Biochemist: How does a binder grip a surface made largely of alanines and exposed backbone, with few charged side chains to pair with? That is the problem at this site on an ABM domain-containing protein from Actinomycetes.

The target sequence is: MSAVRSHRYSVADADLEEFLARRASLIATVRERHPGLTRTVLIRLEDGTYTDTWHWEDAGQMGAAFAAIATFAEAPLTMALTKDATAQNGQVVDER

The starting design, a 64-residue minibinder, is: DEESEEEEEEEFRRALRRYKEYALRYGIDPERLREFERALEELRRNGVSARFLAEFLELFLPPQ

Predicted structure:
């Protein structure tokens, strides 16, 4: 059953271009080492904050990946441009 | 103030301890974890706050 991890955070408009570049580089590094990452979706909500959802083949691969991802130098660099970040895990129960 | 700074440092140490337990359970090489811990300490010496590092580590732990 596919799994997701969603982060919710804010990013200042002035930092958005740099944040997207750092996020893209981090995702590329993650995909090279963790083929279970199937999709990422970054959405700006109407209140101006973001949801960042990463889809994984299963919860085990997701757990192992997040244990490793914190150790990539790009991870703290990307997250340093965010504020008030929170996280939730979930499973996809229906997709059409 | 001093109480707030002590609380942030304790938060960082607690988050780091939890992260290391989680990472070892998933088979992360202990030497890589020692290198990571040294890198976090270097960030602290270069002015990165304990609060930021605690929050960063919490984002990569399983949510509770």

Structural biologist: The binder lays aromatic side chains against the target's alanine-rich helices, while the end of its third helix and its tail meet the target's strands. All the structures and outcomes here are computed predictions, not measurements.

Biochemist: The first trial is F60V/P63W, in helix 3 and the tail. What happens?

Structural biologist: It comes out behind the start in the prediction. Binder Phe60 rests against target Phe66, Ile69 and Ala70, and the shorter valine loses Ile69. Binder Pro63 lies along target Arg5, Ala87, Gln88 and Asn89, whereas tryptophan keeps only Asn89. Either loss could be responsible.

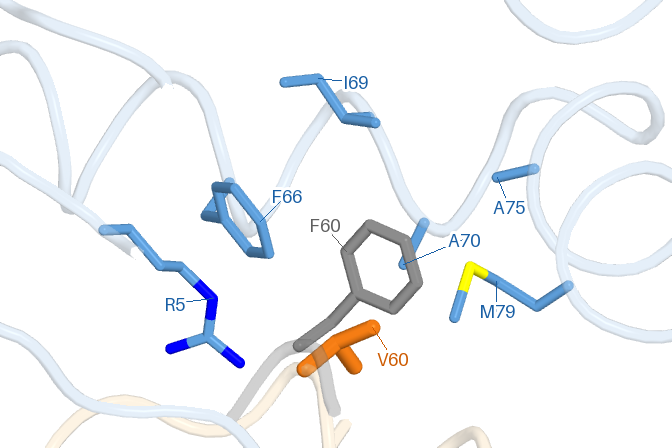
F60V near target Phe66, Ile69 and Ala70, with the old side chain gray, the new one orange and target residues blue. Each close-up shows one of several predicted models, with close polar atoms joined by dashes; some don't hold up in repeat predictions, and the text doesn't count them.

Biochemist: What about I28V, in the loop after helix 1?

Structural biologist: The prediction is essentially unchanged. Valine covers target Ala67 and Ala68 as isoleucine does, so the extra carbon seems dispensable. The starting design remains the current lead.

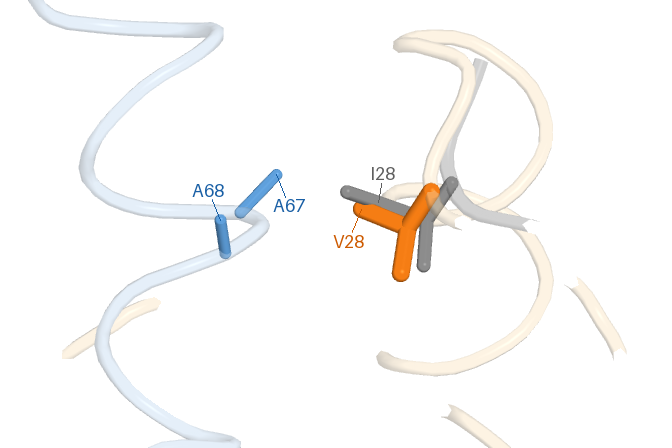
I28V beside target Ala67 and Ala68.

Biochemist: And F52M/E58W, both in helix 3?

Structural biologist: That pair is expected to hurt. Binder Phe52 sits against target Met79 and Ala80, while binder Glu58 only grazes target Arg5. The mutant cannot be placed reliably, so I cannot tell whether removing one ring or adding the other matters more.

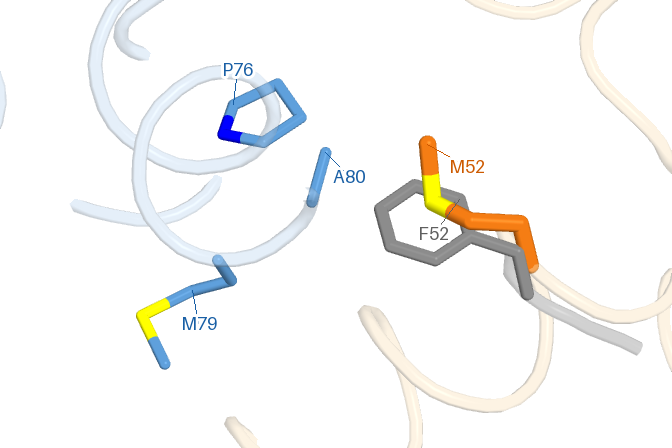
F52M with target Pro76, Met79 and Ala80.

Biochemist: How does Y22M/F56I fare, in helices 1 and 3?

Structural biologist: It falls far behind in the prediction. Binder Tyr22 hydrogen-bonds to the backbone of target Gly63 and leans on Ala67; binder Phe56 spans target Ala70, Ala75, Pro76 and Met79. Broad rings may cover these mostly small residues best, but the mutant's position is too uncertain to show what is lost.

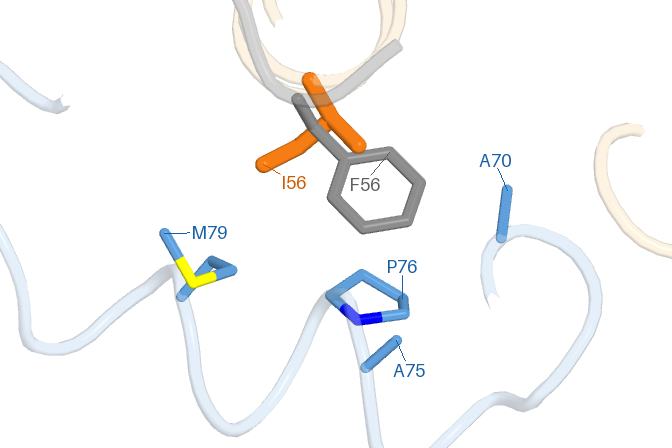
F56I among target Ala70, Ala75, Pro76 and Met79.

Biochemist: What does F60I do by itself?

Structural biologist: It is expected to hurt, and yields no dependable model of the complex. Isoleucine is hydrophobic too, so the patch at target Phe66, Ile69 and Ala70 probably needs a reach or shape that a beta-branched side chain lacks.

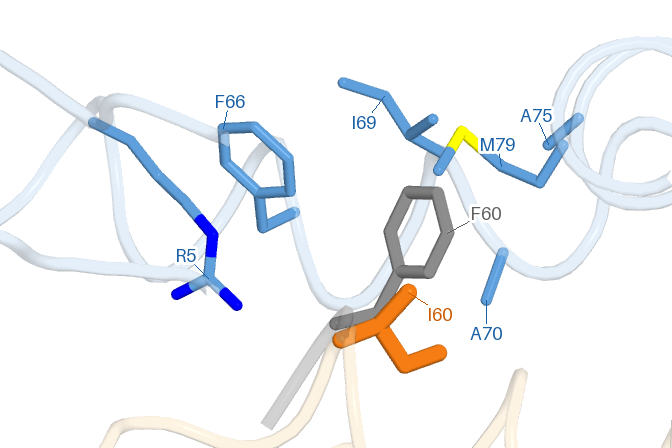
F60I facing target Phe66, Ile69 and Ala70.

Biochemist: And L59K/L61V, where helix 3 runs into the tail?

Structural biologist: The prediction puts it far behind. Both binder leucines hydrogen-bond through their backbones to target Arg5, and Leu59 nestles among target His7, Met79, Ala85 and Thr86. Lysine would bring positive charge near that arginine, a plausible penalty, though there is no trustworthy mutant complex to check.

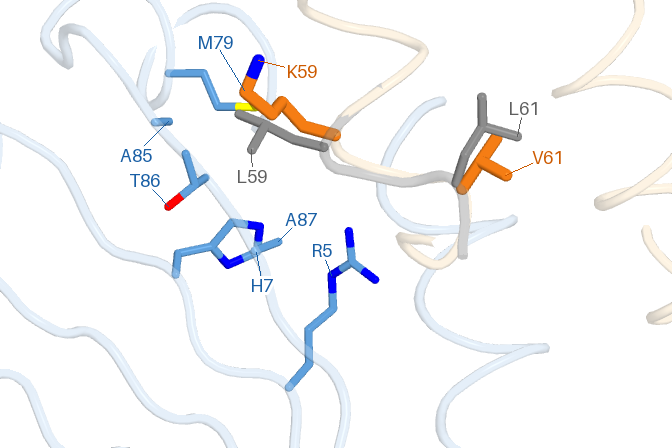
L59K/L61V near target Arg5, His7, Met79 and Ala85.

Biochemist: What about Y26E/L59N, in helices 1 and 3?

Structural biologist: It comes out far ahead in the prediction and becomes the current lead. Binder Asn59 keeps leucine's contacts, adds a hydrogen bond from its own backbone to target His7, and bonds to the backbone of target Ala85. An amide can both donate and accept hydrogen bonds, which may suit exposed backbone. Binder Glu26 touches target Gly63 and Ala64, as tyrosine does, plus Ala67, whose backbone also gains a hydrogen bond with binder Tyr22. Neither mutation can take sole credit, and both carry forward.

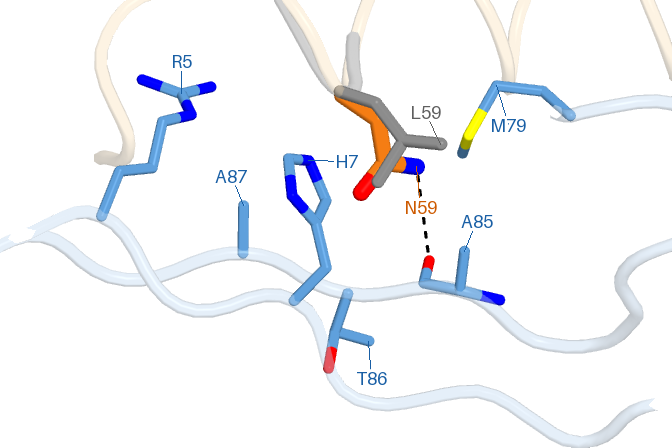
L59N with target Arg5, His7, Met79, Ala85 and Thr86.

Biochemist: On that background, what comes of R32L/P62D, in helix 2 and the tail?

Structural biologist: It is expected to hurt badly. Binder Arg32 sits near the like charge of target Arg33, but hydrogen-bonds to target Thr71 and the Ala68 backbone. Leucine removes the charge along with the groups that make those bonds. Binder Pro62 only brushes target Arg5, though its rigidity may matter. With the mutant's placement unresolved, these remain guesses.

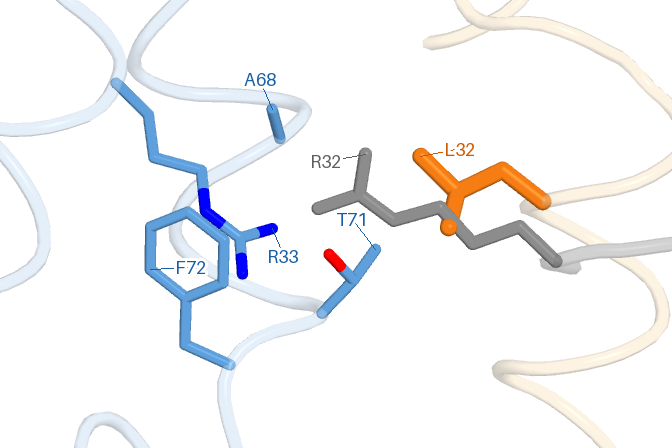
R32L beside target Arg33, Ala68 and Thr71.

Biochemist: And E26F/N59D?

Structural biologist: That lands far behind the current lead in the prediction. Binder Asp59 forms a salt bridge with target Arg5 and still bonds to His7, but loses asparagine's packing and its bond to target Ala85. Binder Phe26 lets go of target Gly63. Elsewhere, binder Tyr22 and Leu61 lose their bonds to target Ala67 and Arg5 respectively, and binder Phe60 leaves target Met79. The salt bridge apparently cannot compensate.

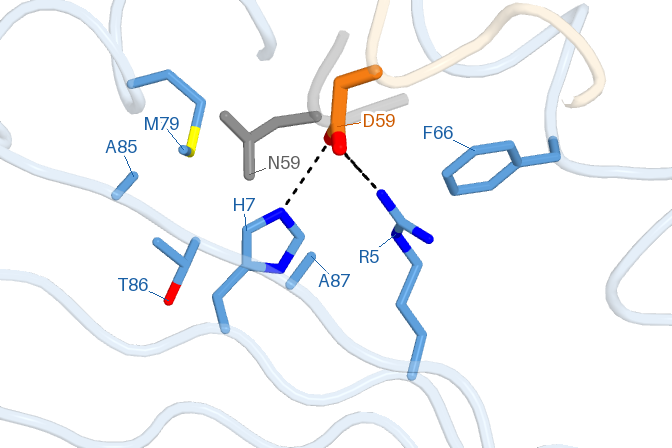
N59D among target Arg5, His7, Met79 and Ala85.

Biochemist: How about R32Y/L61V?

Structural biologist: Together they are expected to hurt considerably. Binder Tyr32 makes no lasting contact, so the bonds to target Ala68 and Thr71 disappear. Binder Val61 retains the backbone bond to target Arg5, but binder Pro63 slips off that arginine and binder Asn59 off target Met79. Either mutation could contribute.

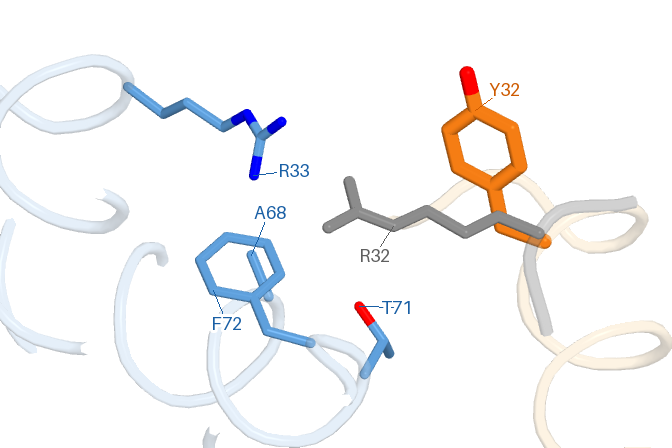
R32Y near target Arg33, Ala68 and Thr71.

Biochemist: What happens with F60M?

Structural biologist: It comes out about level in the prediction and is not carried forward. In the current lead, binder Phe60 reaches target Ala75 and Met79 as well as Phe66, Ile69 and Ala70. Methionine keeps the latter group and adds a backbone hydrogen bond to target Arg5. A long, flexible, nonpolar chain seems able to stand in for the ring.

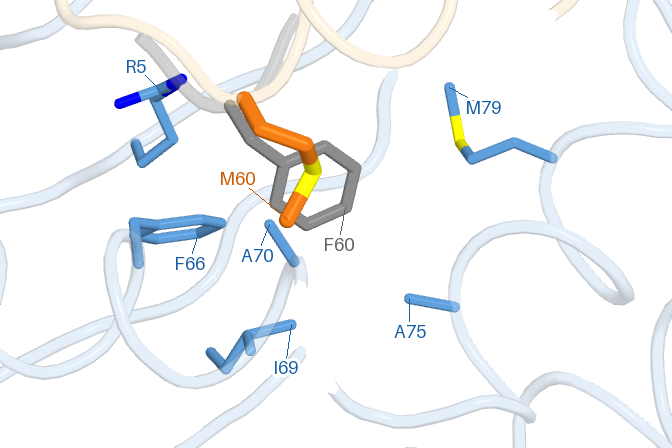
F60M with target Arg5, Phe66, Ile69 and Ala70.

Biochemist: And E58H/F60Y?

Structural biologist: The pair trails far behind in the prediction. Binder His58 loses glutamate's faint touch on target Arg5, while binder Tyr60 keeps target Phe66, Ile69 and Ala70 but loses Ala75 and Met79. Methionine gives up those same contacts, so they are an incomplete explanation. A hydroxyl in nonpolar surroundings may be costly, or the histidine may contribute.

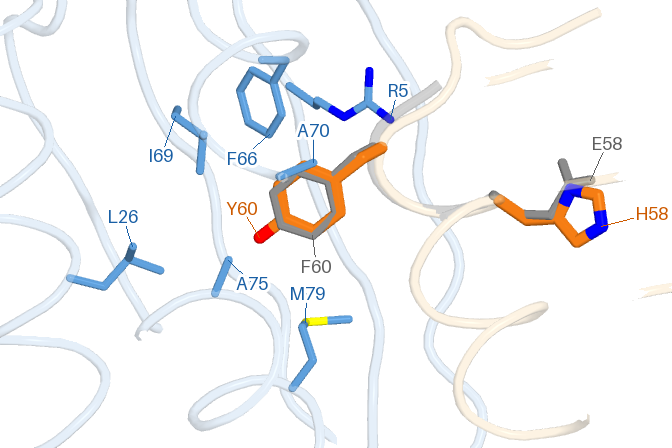
E58H/F60Y near target Arg5, Phe66, Ile69 and Ala70.

Biochemist: What does F52Y/L61A give?

Structural biologist: It is expected to hurt a great deal. Binder Tyr52 gains hydrogen bonds to the backbones of target Pro76 and Ala80 and stays against Met79 and Ala80, but loses phenylalanine's packing with Pro76. Binder Ala61 keeps the backbone bond to target Arg5, while binder Asn59 loses target Met79. Perhaps the new bonds do not repay lost packing, or Leu61 supports the binder's own structure.

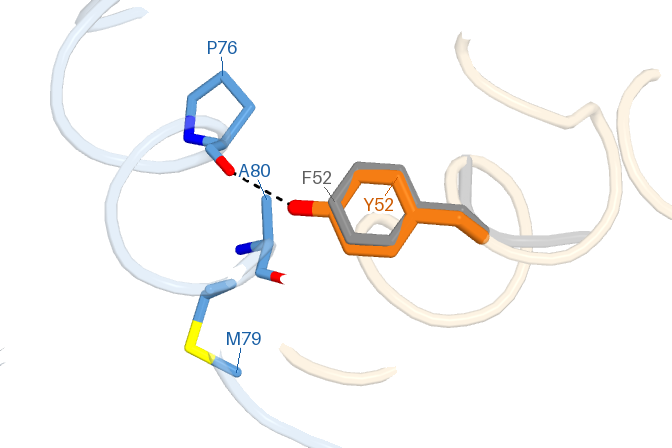
F52Y beside target Pro76, Met79 and Ala80.

Biochemist: How does R32Q/E58R compare?

Structural biologist: The prediction shows little difference, so the current lead stays. Binder Gln32 keeps the hydrogen bond to target Thr71, shedding both the Ala68 bond and the like charge near target Arg33, effects that may cancel. Binder Arg58 makes no persistent contact, but glutamate has little there to lose.

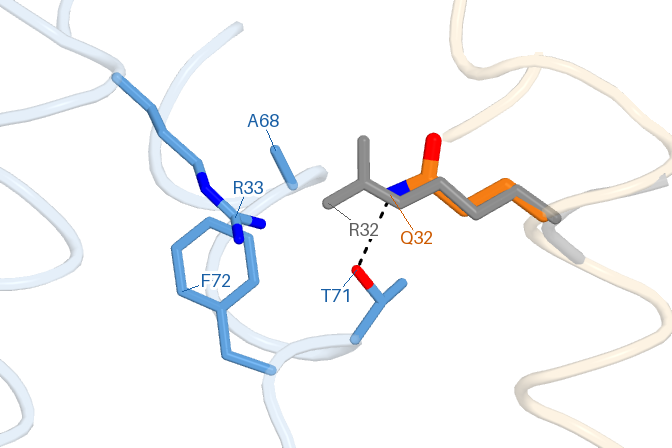
R32Q with target Arg33, Ala68 and Thr71.

Biochemist: And F60A?

Structural biologist: It comes out far behind in the prediction. Alanine only skims target Phe66 and Ala70, leaving the ring's patch largely bare. The binder seems to shift: its Tyr19 and Arg32 gain packing around target Thr71, while its Glu26 leaves target Gly63 and Ala64 and its Tyr22 loses the bond to target Ala67. Bulk at position 60 probably helps seat the whole interface.

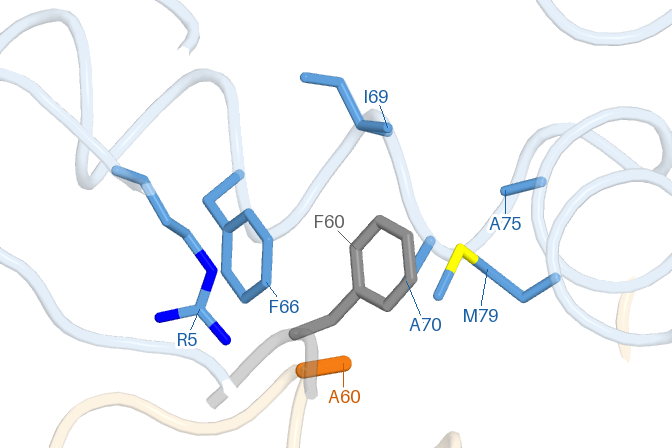
F60A facing target Phe66, Ile69, Ala70 and Met79.

Biochemist: What about F36E, in helix 2?

Structural biologist: This mutation is expected to hurt severely. Binder Phe36 covers target Ala70 and Thr71, and the glutamate version has no convincing bound arrangement. Burying a carboxylate against those uncharged residues would likely cost hydration and return little.

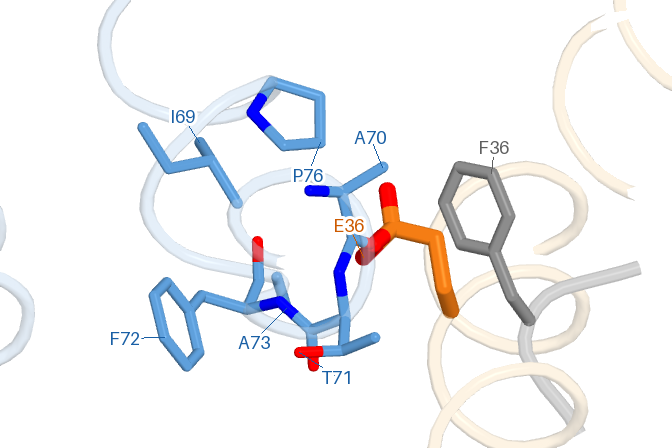
F36E near target Ala70, Thr71 and Phe72.

Biochemist: And A39R, in the same helix?

Structural biologist: It is expected to help, and joins the current lead. Binder Ala39 has no consistent contact with the target, whereas arginine reaches the backbone of target Thr71 and hydrogen-bonds to it. Its length and donor groups plausibly add a contact without sacrificing an existing one.

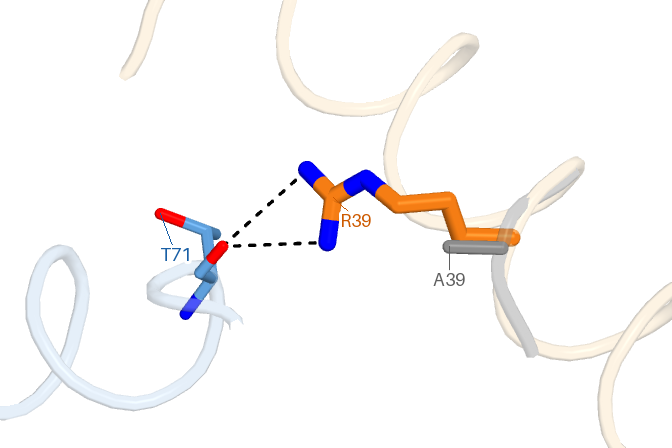
A39R beside target Thr71.

Biochemist: Which design is best overall?

Structural biologist: The one carrying Y26E/A39R/L59N, which comes out far ahead of the start in the prediction and has a confidently modelled interface.

Its sequence is: DEESEEEEEEEFRRALRRYKEYALREGIDPERLREFERRLEELRRNGVSARFLAEFLENFLPPQ

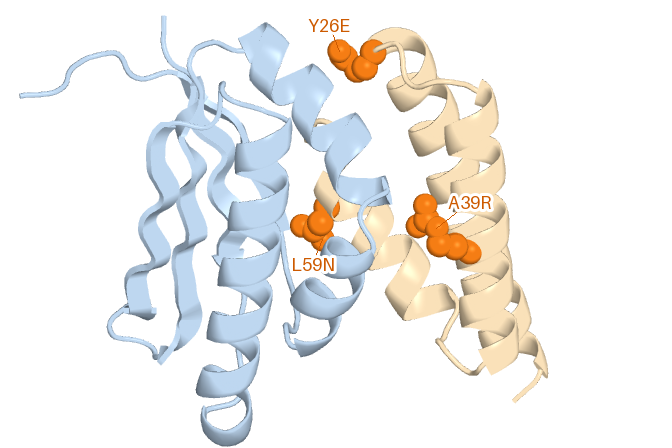
The final complex, with the target pale blue, the binder pale orange and the side chains changed by Y26E/A39R/L59N as orange spheres.

Biochemist: So what does this target want from a binder?

Structural biologist: The predictions favor large nonpolar side chains over its helices. Binder Phe36, Phe52, Phe56 and Phe60 cover the stretch from target Phe66 to Ala80, with binder Tyr19, Tyr22 and Ile28 gathered around target Ala67. Position 60 accepts phenylalanine or methionine, and position 28 isoleucine or valine.

Around that core, they favor hydrogen bonds to the target's backbone: binder Asn59 to target Ala85 and Thr86, binder Glu26 to target Ala64, and binder Arg39 to target Thr71, though only Arg39's benefit is isolated. Binder position 32 seems to prefer a partner for Thr71, such as arginine or glutamine, while the tail's Leu61 and Pro63 lie along the target's strands.

They disfavor alanine or isoleucine at 60 and glutamate at 36. Paired mutations also caution, less directly, against charge at 59, replacing the rings at 22, 52 and 56, or shortening Leu61. Above all, the predictions favor polar contacts that are added while the existing packing stays intact.